Changing a nanobody against a Burkholderiales anti-anti-sigma factor

The surface covered by the binder lay at the N-terminal end of the target, an anti-anti-sigma factor from Burkholderiales. It comprised the extended first stretch of the chain, one face of the following helix, and a neighbouring strand and loop. The binder was a nanobody of 125 residues, numbered here sequentially rather than by an antibody scheme. All structures and binding effects described below were computed, and none was measured.

Target sequence: MLILPATITSREARDTQRMLSSALQQEAKAPGEAEVTVDASGLQRFDSAALAVLLECQRLAKAWGKGFVVRHAPSKLSDLARLYGVDTLLMPVAEPAPERVA

Starting binder: QVQLVESGGGVVQTGDSLMLSCTVSGHISNNYRIGWFRQTPRKQREFVAAIFWFGDITIYGNSVKGRFTVSRDNAKNMVYLRMNSLKPEDTAVYFCAVSPVVSVRQVGPENYDYWGQGTQVTVSS

Co-folded model of the target and the binder:
Amino acid sequence: MLILPATITSREARDTQRMLSSALQQEAKAPGEAEVTVDASGLQRFDSAALAVLLECQRLAKAWGKGFVVRHAPSKLSDLARLYGVDTLLMPVAEPAPERVA
Amino acid sequence: QVQLVESGGGVVQTGDSLMLSCTVSGHISNNYRIGWFRQTPRKQREFVAAIFWFGDITIYGNSVKGRFTVSRDNAKNMVYLRMNSLKPEDTAVYFCAVSPVVSVRQVGPENYDYWGQGTQVTVSS
């Protein structure tokens, strides 16, 4: 599981991407997990650059044969992802409880 | 630069509880994890617990899981380690440290940039 930093704006994006890509590579080497989870509960300040960072992480996870999901995204980030049409790619609707989907 | 100061160590008896504090001072702008480590004289530093300064993620070492609780108070710039059901094996110097790592893995001491001076905890039988 990866943890987002508190601030991801255009000023932080390149360094944040490099740091997350390195950590993502370590997560992808870990056996037994089909998905890489990114926890966004600590994210406080961001712009559209945060989506660009997350999209690149999703691409890398896919390239390494792993799924990718962002959890606990602030509502403003989820709204921004929806506006750009990437919400289902980054933040798939929580899988419903299997028994209750029916 | 970040400075860390531990406090709250002391001598207690088996089964007692003790709370350690870590005062975090200096500029902490982003992206950090505060960890607790402990060390006995002939051994390497052992990971105890960690908490992220933002968000709700905590990490515990196997030897302390269920007995120790890490918490924080961002307004006071404090991280706490509450140690319950203490055993003689918990006797060590306890350190807090800060890390820029954005993962719940890589908990070893080589991933931490700044360290406190340590506080002694002694658990007598």

At the start, the binder's CDR3 loop made backbone hydrogen bonds from Val102 to target Ile3 and from Val104 to target Met1. Ser103 hydrogen-bonded to target Glu27, and Arg105 formed salt bridges with target Glu27 and Glu33. In CDR2, Phe52 and Ile57 lay against target Ile3, and Phe54 against target Ala6, Gly42 and Gln44. In CDR1, Asn31 touched target Pro5. Each variant was built on the working design, the best so far, and compared with it.

My guess from the modelling was that p.Gly55Ser strengthened binding. The glycine in CDR2 had grazed target Ser41 and Gly42, and the serine also brushed Ile3. Binder Asn30 gained a backbone hydrogen bond to target Ala6 and contact with Thr7, while binder Phe54 lost target Gly42 and Gln44. Serine is less flexible than glycine and may have adjusted how the loops sat. The variant became the working design.

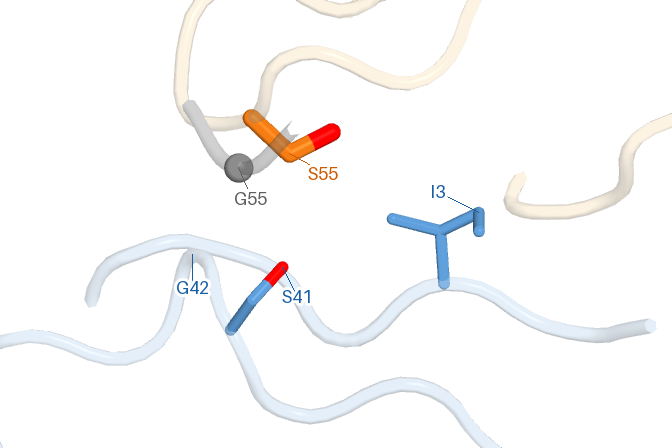
The p.Gly55Ser site with target Ile3, Ser41 and Gly42, showing the old side chain in gray, the new one in orange and target residues in blue. Throughout, dashed lines are the polar contacts of just the one model drawn; the discussion ignores those that don't recur across predictions.

The change p.Asn31Tyr rendered the binder far less potent in the prediction. The asparagine had rested on target Pro5 and Met19, but the tyrosine found no lasting contact, and binder Tyr32 took over those partners. Binder Asn30 lost its hydrogen bonds to the backbone of target Ala6 and Thr7, suggesting that CDR1 had shifted around the larger ring. The change was dropped.

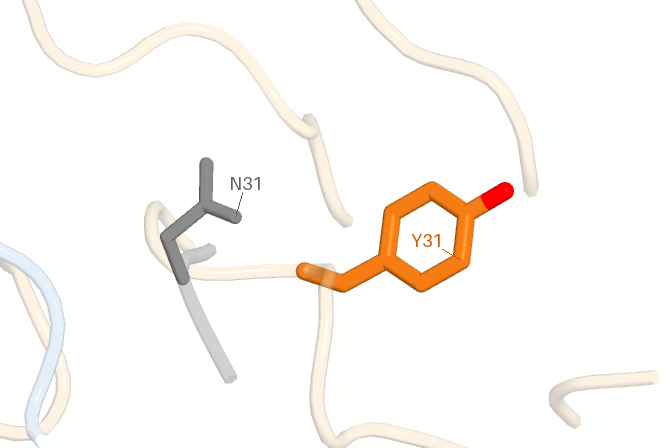
The p.Asn31Tyr site, with the old binder laid onto the new pose and no target residue near enough to draw.

In simulations of the complex, the p.Val104Thr variant was predicted to bind more favorably than the working design. Threonine kept the valine's backbone hydrogen bond to target Met1 and its fit against Met1 and Ile3, and added a further hydrogen bond to the Met1 backbone. The two side chains have nearly the same branched shape, so the hydroxyl probably supplied a polar contact at little cost in packing. It was carried forward.

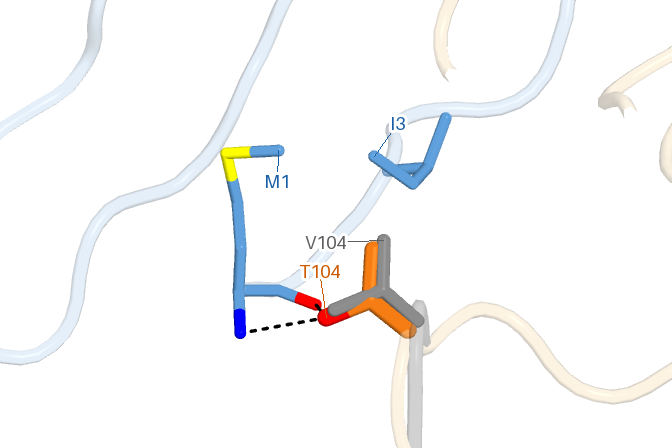
The p.Val104Thr site with target Met1 and Ile3.

Tried again with Thr104 in place, p.Asn31Tyr was expected to weaken binding greatly. Once more the tyrosine gave up target Pro5 and Met19 to binder Tyr32, and binder Asn30 lost its hold on target Pro5 and Ala6. A new backbone hydrogen bond between binder Phe54 and target Gly42 apparently did not compensate. Asn31 stayed.

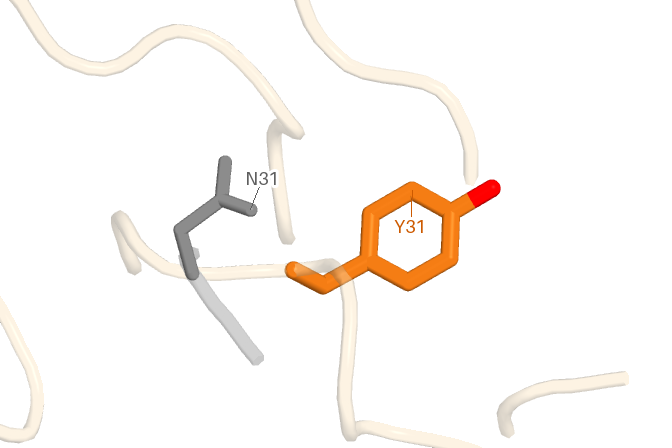
The repeated p.Asn31Tyr change, with the old binder laid onto the new pose and no target residue within drawing range.

The change p.Thr104Lys made the binder much less potent, as modelled. Lysine still touched target Met1, but lost the hydrogen bonds to it and the contact with Ile3. A long, charged side chain seemed a poor substitute where compact valine and threonine had both allowed the backbones to pair. Thr104 was retained.

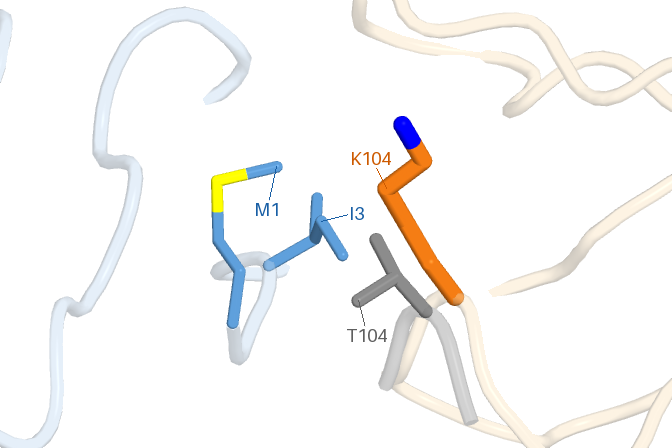
The p.Thr104Lys site with target Met1 and Ile3.

A variant combining p.Asn31Tyr, p.Phe54Tyr and p.Pro100Arg was computed to bind far less favorably. Tyr54 met target Ala6 as the phenylalanine had, and Arg100, like the proline, only skimmed target Met19. Tyr31 again sat out of contact, binder Tyr32 replaced it, and binder Asn30 lost target Pro5 and Ala6. This resembled p.Asn31Tyr alone, although the effects of the other changes could not be separated. None was kept.

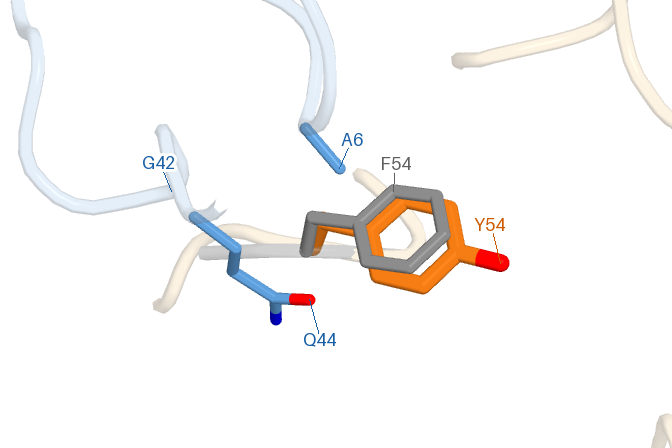
The p.Phe54Tyr site with target Ala6, Gly42 and Gln44.

My reading of the prediction was that p.Asp113Phe weakened binding. Neither the aspartate nor the phenylalanine at this CDR3 position made a persistent contact with the target, so the contacts did not explain the loss. The working design stood.

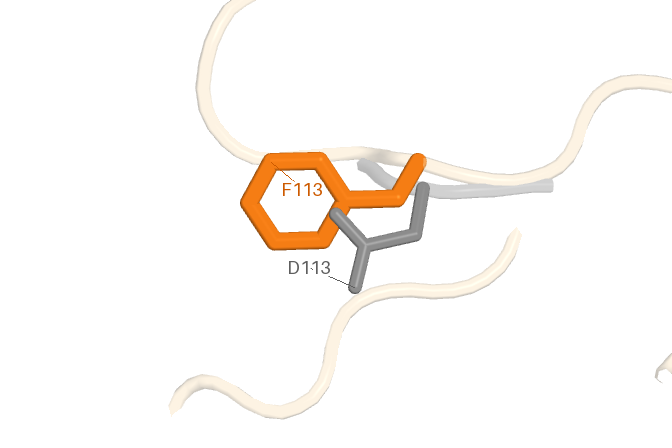
The p.Asp113Phe site, with no target residue close enough to show.

Together, p.Asn30Ser, p.Phe52Thr and p.Ser55Val rendered the binder far less potent by prediction, and no reliable placement on the target emerged. Asn30 had hydrogen-bonded to the backbone of target Ala6 and Thr7, Phe52 had covered target Ile3, and Ser55 had lain near target Ser41 and Gly42. Shortening the first two side chains could have removed both polar and hydrophobic support, but no single change could be blamed. The set was discarded.

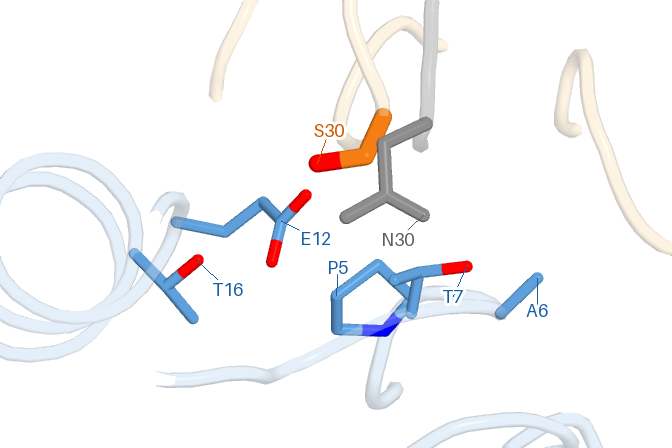
The p.Asn30Ser site with target Pro5, Ala6, Thr7, Glu12 and Thr16.

In simulations, the p.Ser55Asp variant was predicted to bind far less favorably, and its position on the target was uncertain. The serine had made only light contact with target Ile3, Ser41 and Gly42. A carboxylate there might have been hard to keep hydrated, or repelled by nearby target Asp39, though without a trustworthy pose this was conjecture. Ser55 stayed.

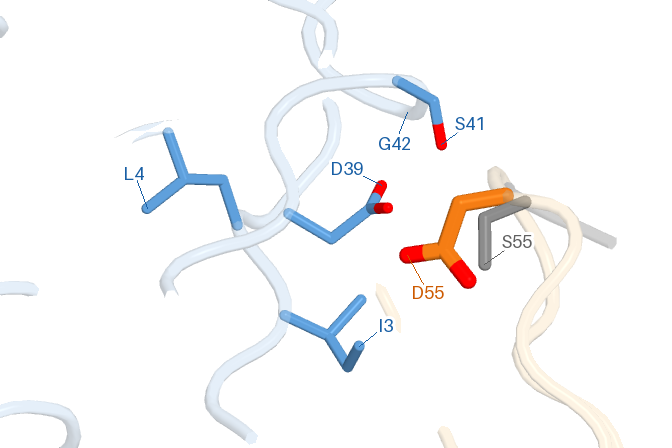
The p.Ser55Asp variant laid onto the earlier design's pose, with target Ile3, Leu4, Asp39, Ser41 and Gly42.

My guess from the models was that p.Asn31Lys weakened binding severely. Lysine failed to keep the asparagine's contacts with target Pro5 and Met19. Binder Tyr32 moved onto Pro5, while binder Asn30 lost Pro5 and its hydrogen bonds to target Ala6. As with tyrosine, a longer side chain appeared to unseat CDR1 in this background, and it was not adopted.

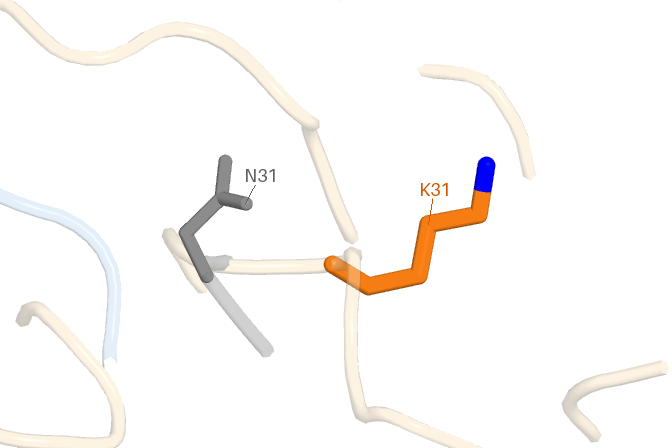
The p.Asn31Lys site, with the old binder laid onto the new pose and no target residue near enough to include.

The change p.Phe54Glu left the binder with much lower predicted potency. Glutamate hydrogen-bonded to target Gln44 but gave up the ring's contact with target Ala6, and binder Asn30 lost its backbone hydrogen bond to that same alanine. An exposed polar bond, competing with water, was probably a poor trade for nonpolar cover. Phe54 remained.

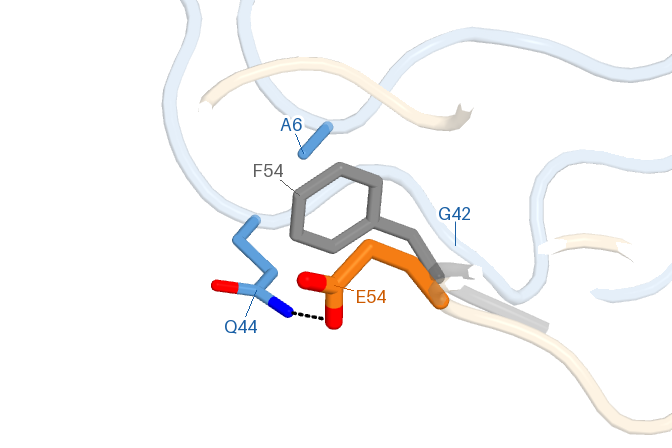
The p.Phe54Glu site with target Ala6, Gly42 and Gln44.

The p.Ser103Arg variant was modelled as binding much less favorably than the working design. Serine had offered a hydrogen bond to target Glu27, whereas arginine formed a salt bridge with it and also lay against target Leu2, Ala23 and Gln26. The richer contacts did not account for the result. Crowding, or the cost of confining a charged side chain next to binder Arg105, was a possible cause. The serine was kept.

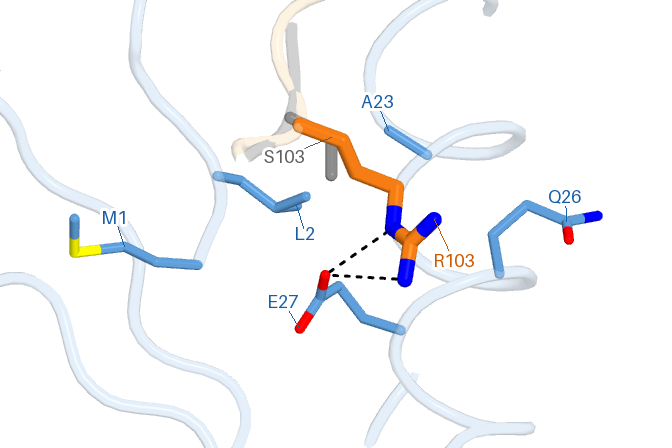
The p.Ser103Arg site with target Met1, Leu2, Ala23, Gln26 and Glu27.

I expected from the computation that p.Arg105Val weakened binding sharply. Valine still touched target Glu27 but could not replace the arginine's salt bridge, and binder Val102 lost contact with target Met19. The charge pair likely helped hold CDR3 against the helix. Arg105 was left in place.

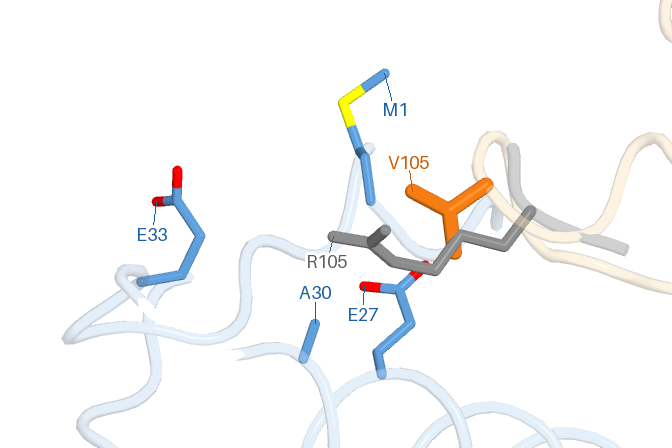
The p.Arg105Val site with target Met1, Glu27, Ala30 and Glu33.

The change p.Asn30Phe rendered the modelled binder far less potent. Asparagine had nestled against target Pro5 and Thr7 and hydrogen-bonded to the backbone of Ala6 and Thr7, while phenylalanine merely brushed Ala6. Exposed backbone needs polar partners, which a phenyl ring cannot supply, and this probably explained the loss. The change was set aside.

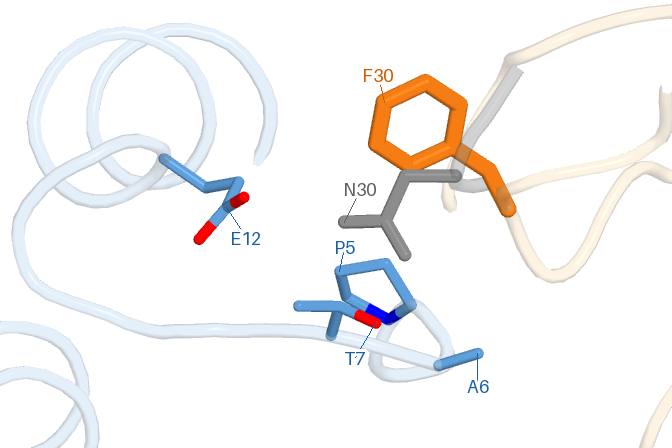
The p.Asn30Phe site with target Pro5, Ala6, Thr7 and Glu12.

In simulations, a variant carrying p.Asn31Tyr, p.Pro100Arg and p.Asp113Phe was predicted to bind more favorably than the working design. This time Tyr31 kept the asparagine's partners, target Pro5 and Met19, and reached target Thr16, with which it formed a hydrogen bond. Arg100 settled against Met19, which the proline had only grazed. Phe113 remained away from the target, and binder Asn30 lost its backbone-to-backbone bond with target Ala6.

Each of these changes had appeared in a losing variant, and Tyr31 with Arg100 had fared badly when accompanied by Tyr54 instead of Phe113. The altered CDR3 may have helped seat the tyrosine, but the gain could be credited only to the combination. All three were carried forward.

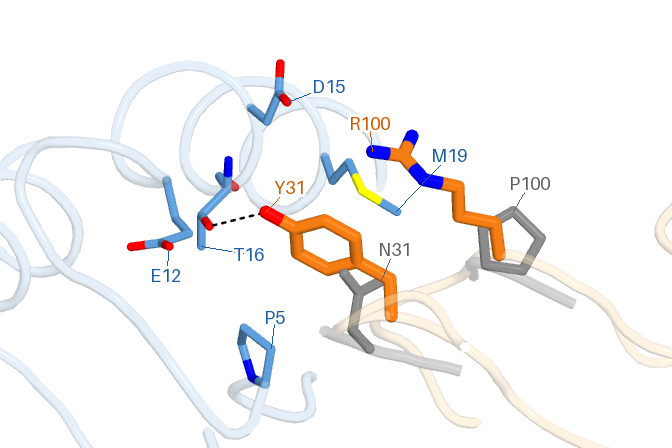
The p.Asn31Tyr and p.Pro100Arg sites with target Pro5, Glu12, Asp15, Thr16 and Met19.

My guess from the calculations was that p.Ser99Ala strengthened binding. Neither serine nor alanine at the base of CDR3 held any contact with the target, leaving the gain unexplained at the interface. An effect on the loop's internal packing was conceivable. This variant became the working design.

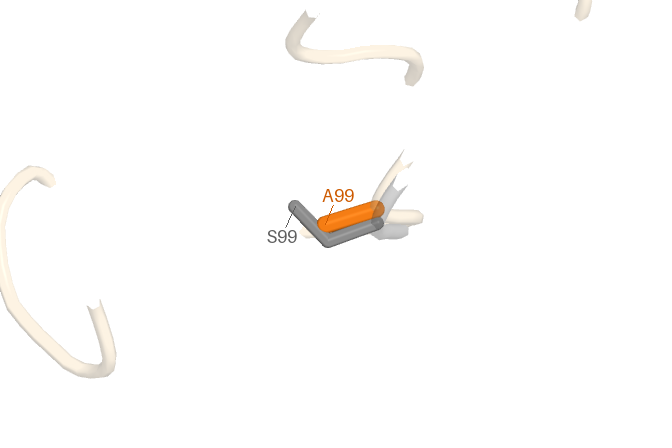
The p.Ser99Ala site, with no target residue within drawing distance.

The combination of p.Phe52Trp, p.Thr58Ala and p.Ser103Thr left the binder's predicted potency about the same. Tryptophan covered target Ile3 as phenylalanine had, and position 58 stayed clear of the target. Thr103 rested on target Ala23, which the serine by now only brushed, as it did Glu27. Binder Gln106 gained a hydrogen bond to target Gln26, while binder Ile57 lost target Met1. The changes may have been individually harmless or may have offset one another, and they were not kept.

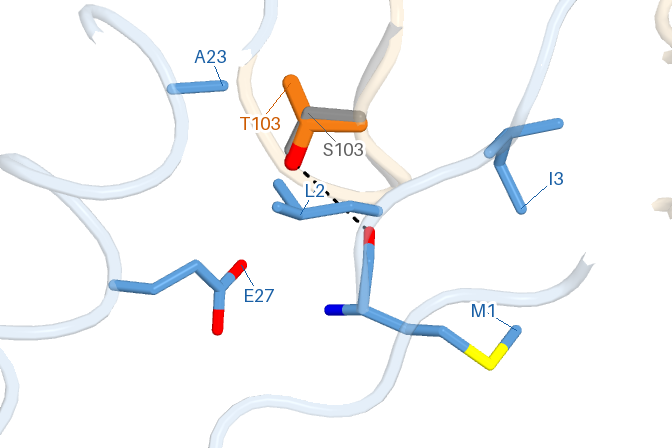
The p.Ser103Thr site with target Met1, Leu2, Ile3, Ala23 and Glu27.

In simulations of the complex, the p.Tyr31Lys variant was computed to bind less favorably. Lysine preserved the tyrosine's contacts with target Pro5, Thr16 and Met19, including the Thr16 hydrogen bond, and both it and binder Arg100 formed salt bridges with target Asp15. However, binder Asn30 lost target Pro5 and its hydrogen bonds to the Ala6 and Thr7 backbone. The new charge pairs seemed to be worth less than that anchorage, and Tyr31 stayed.

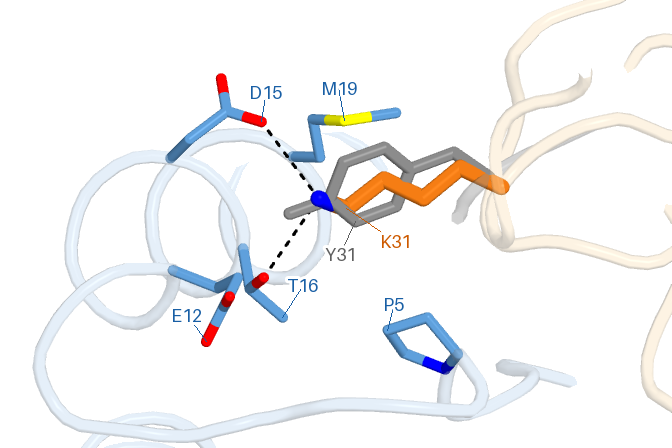
The p.Tyr31Lys site with target Pro5, Glu12, Asp15, Thr16 and Met19.

My reading of the models was that p.Asp56Ser left binding essentially unchanged. Neither side chain at this CDR2 position engaged the target consistently, and a new contact between binder Gln106 and target Gln26 brought no evident benefit. The change was not adopted.

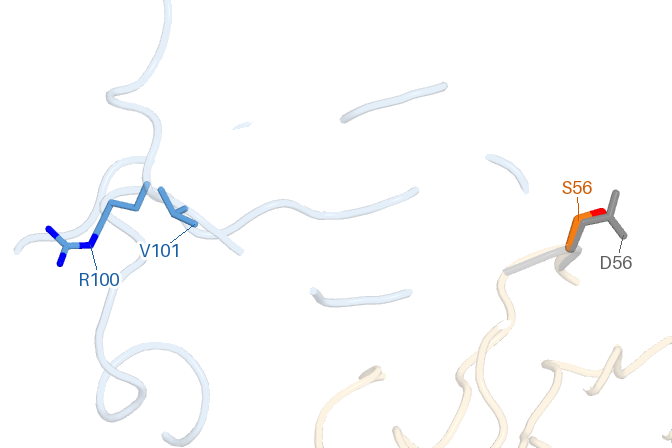
The p.Asp56Ser site with the target's Arg100 and Val101.

The best design overall carried p.Asn31Tyr, p.Gly55Ser, p.Ser99Ala, p.Pro100Arg, p.Val104Thr and p.Asp113Phe. It was predicted to bind far better than the starting nanobody, with a confidently modelled interface.

Final binder: QVQLVESGGGVVQTGDSLMLSCTVSGHISNYYRIGWFRQTPRKQREFVAAIFWFSDITIYGNSVKGRFTVSRDNAKNMVYLRMNSLKPEDTAVYFCAVARVVSTRQVGPENYFYWGQGTQVTVSS

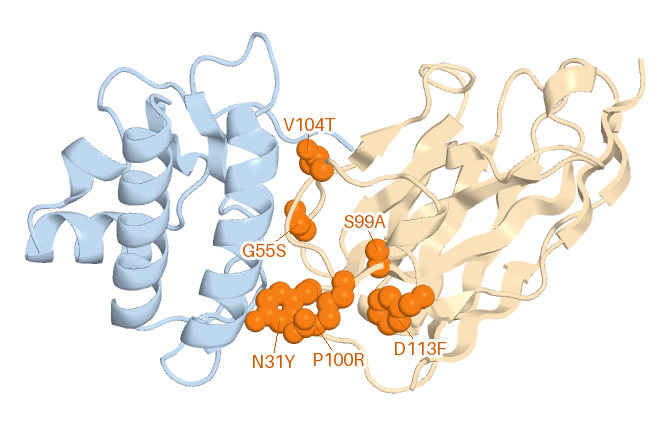
The whole final complex, with the target in pale blue, the binder in pale orange and side chains that differ from the start as orange spheres.

Taken together, the predictions favored a binder that hydrogen-bonded to the target's exposed N-terminal backbone and covered the nonpolar side chains around it. Binder Val102 and Thr104 paired with target Ile3 and Met1, with a compact, hydroxyl-bearing residue preferred at 104, and the amide of Asn30 suited the backbone of target Ala6 and Thr7. Aromatic rings at binder positions 52 and 54 covered target Ile3 and Ala6, supported by Ile57 against target Met1, Ile3 and Asp39. On the helix, binder Val102 met target Met19 and Leu20, and the positive charge of Arg105 matched target Glu27. Tyr31 bridged target Pro5, Thr16 and Met19, but was favored only once Arg100 and Phe113 accompanied it. Small, uncharged residues did best at binder positions 55 and 99.

The predictions argued against a negative charge at binder position 54 or 55, a long basic side chain at 103 or 104, a phenyl ring at 30, removing the charge at 105, and enlarging 31 on its own. Added salt bridges did not ensure stronger predicted binding, and changes that cost Asn30 its side-chain hold on the target backbone consistently fared worse.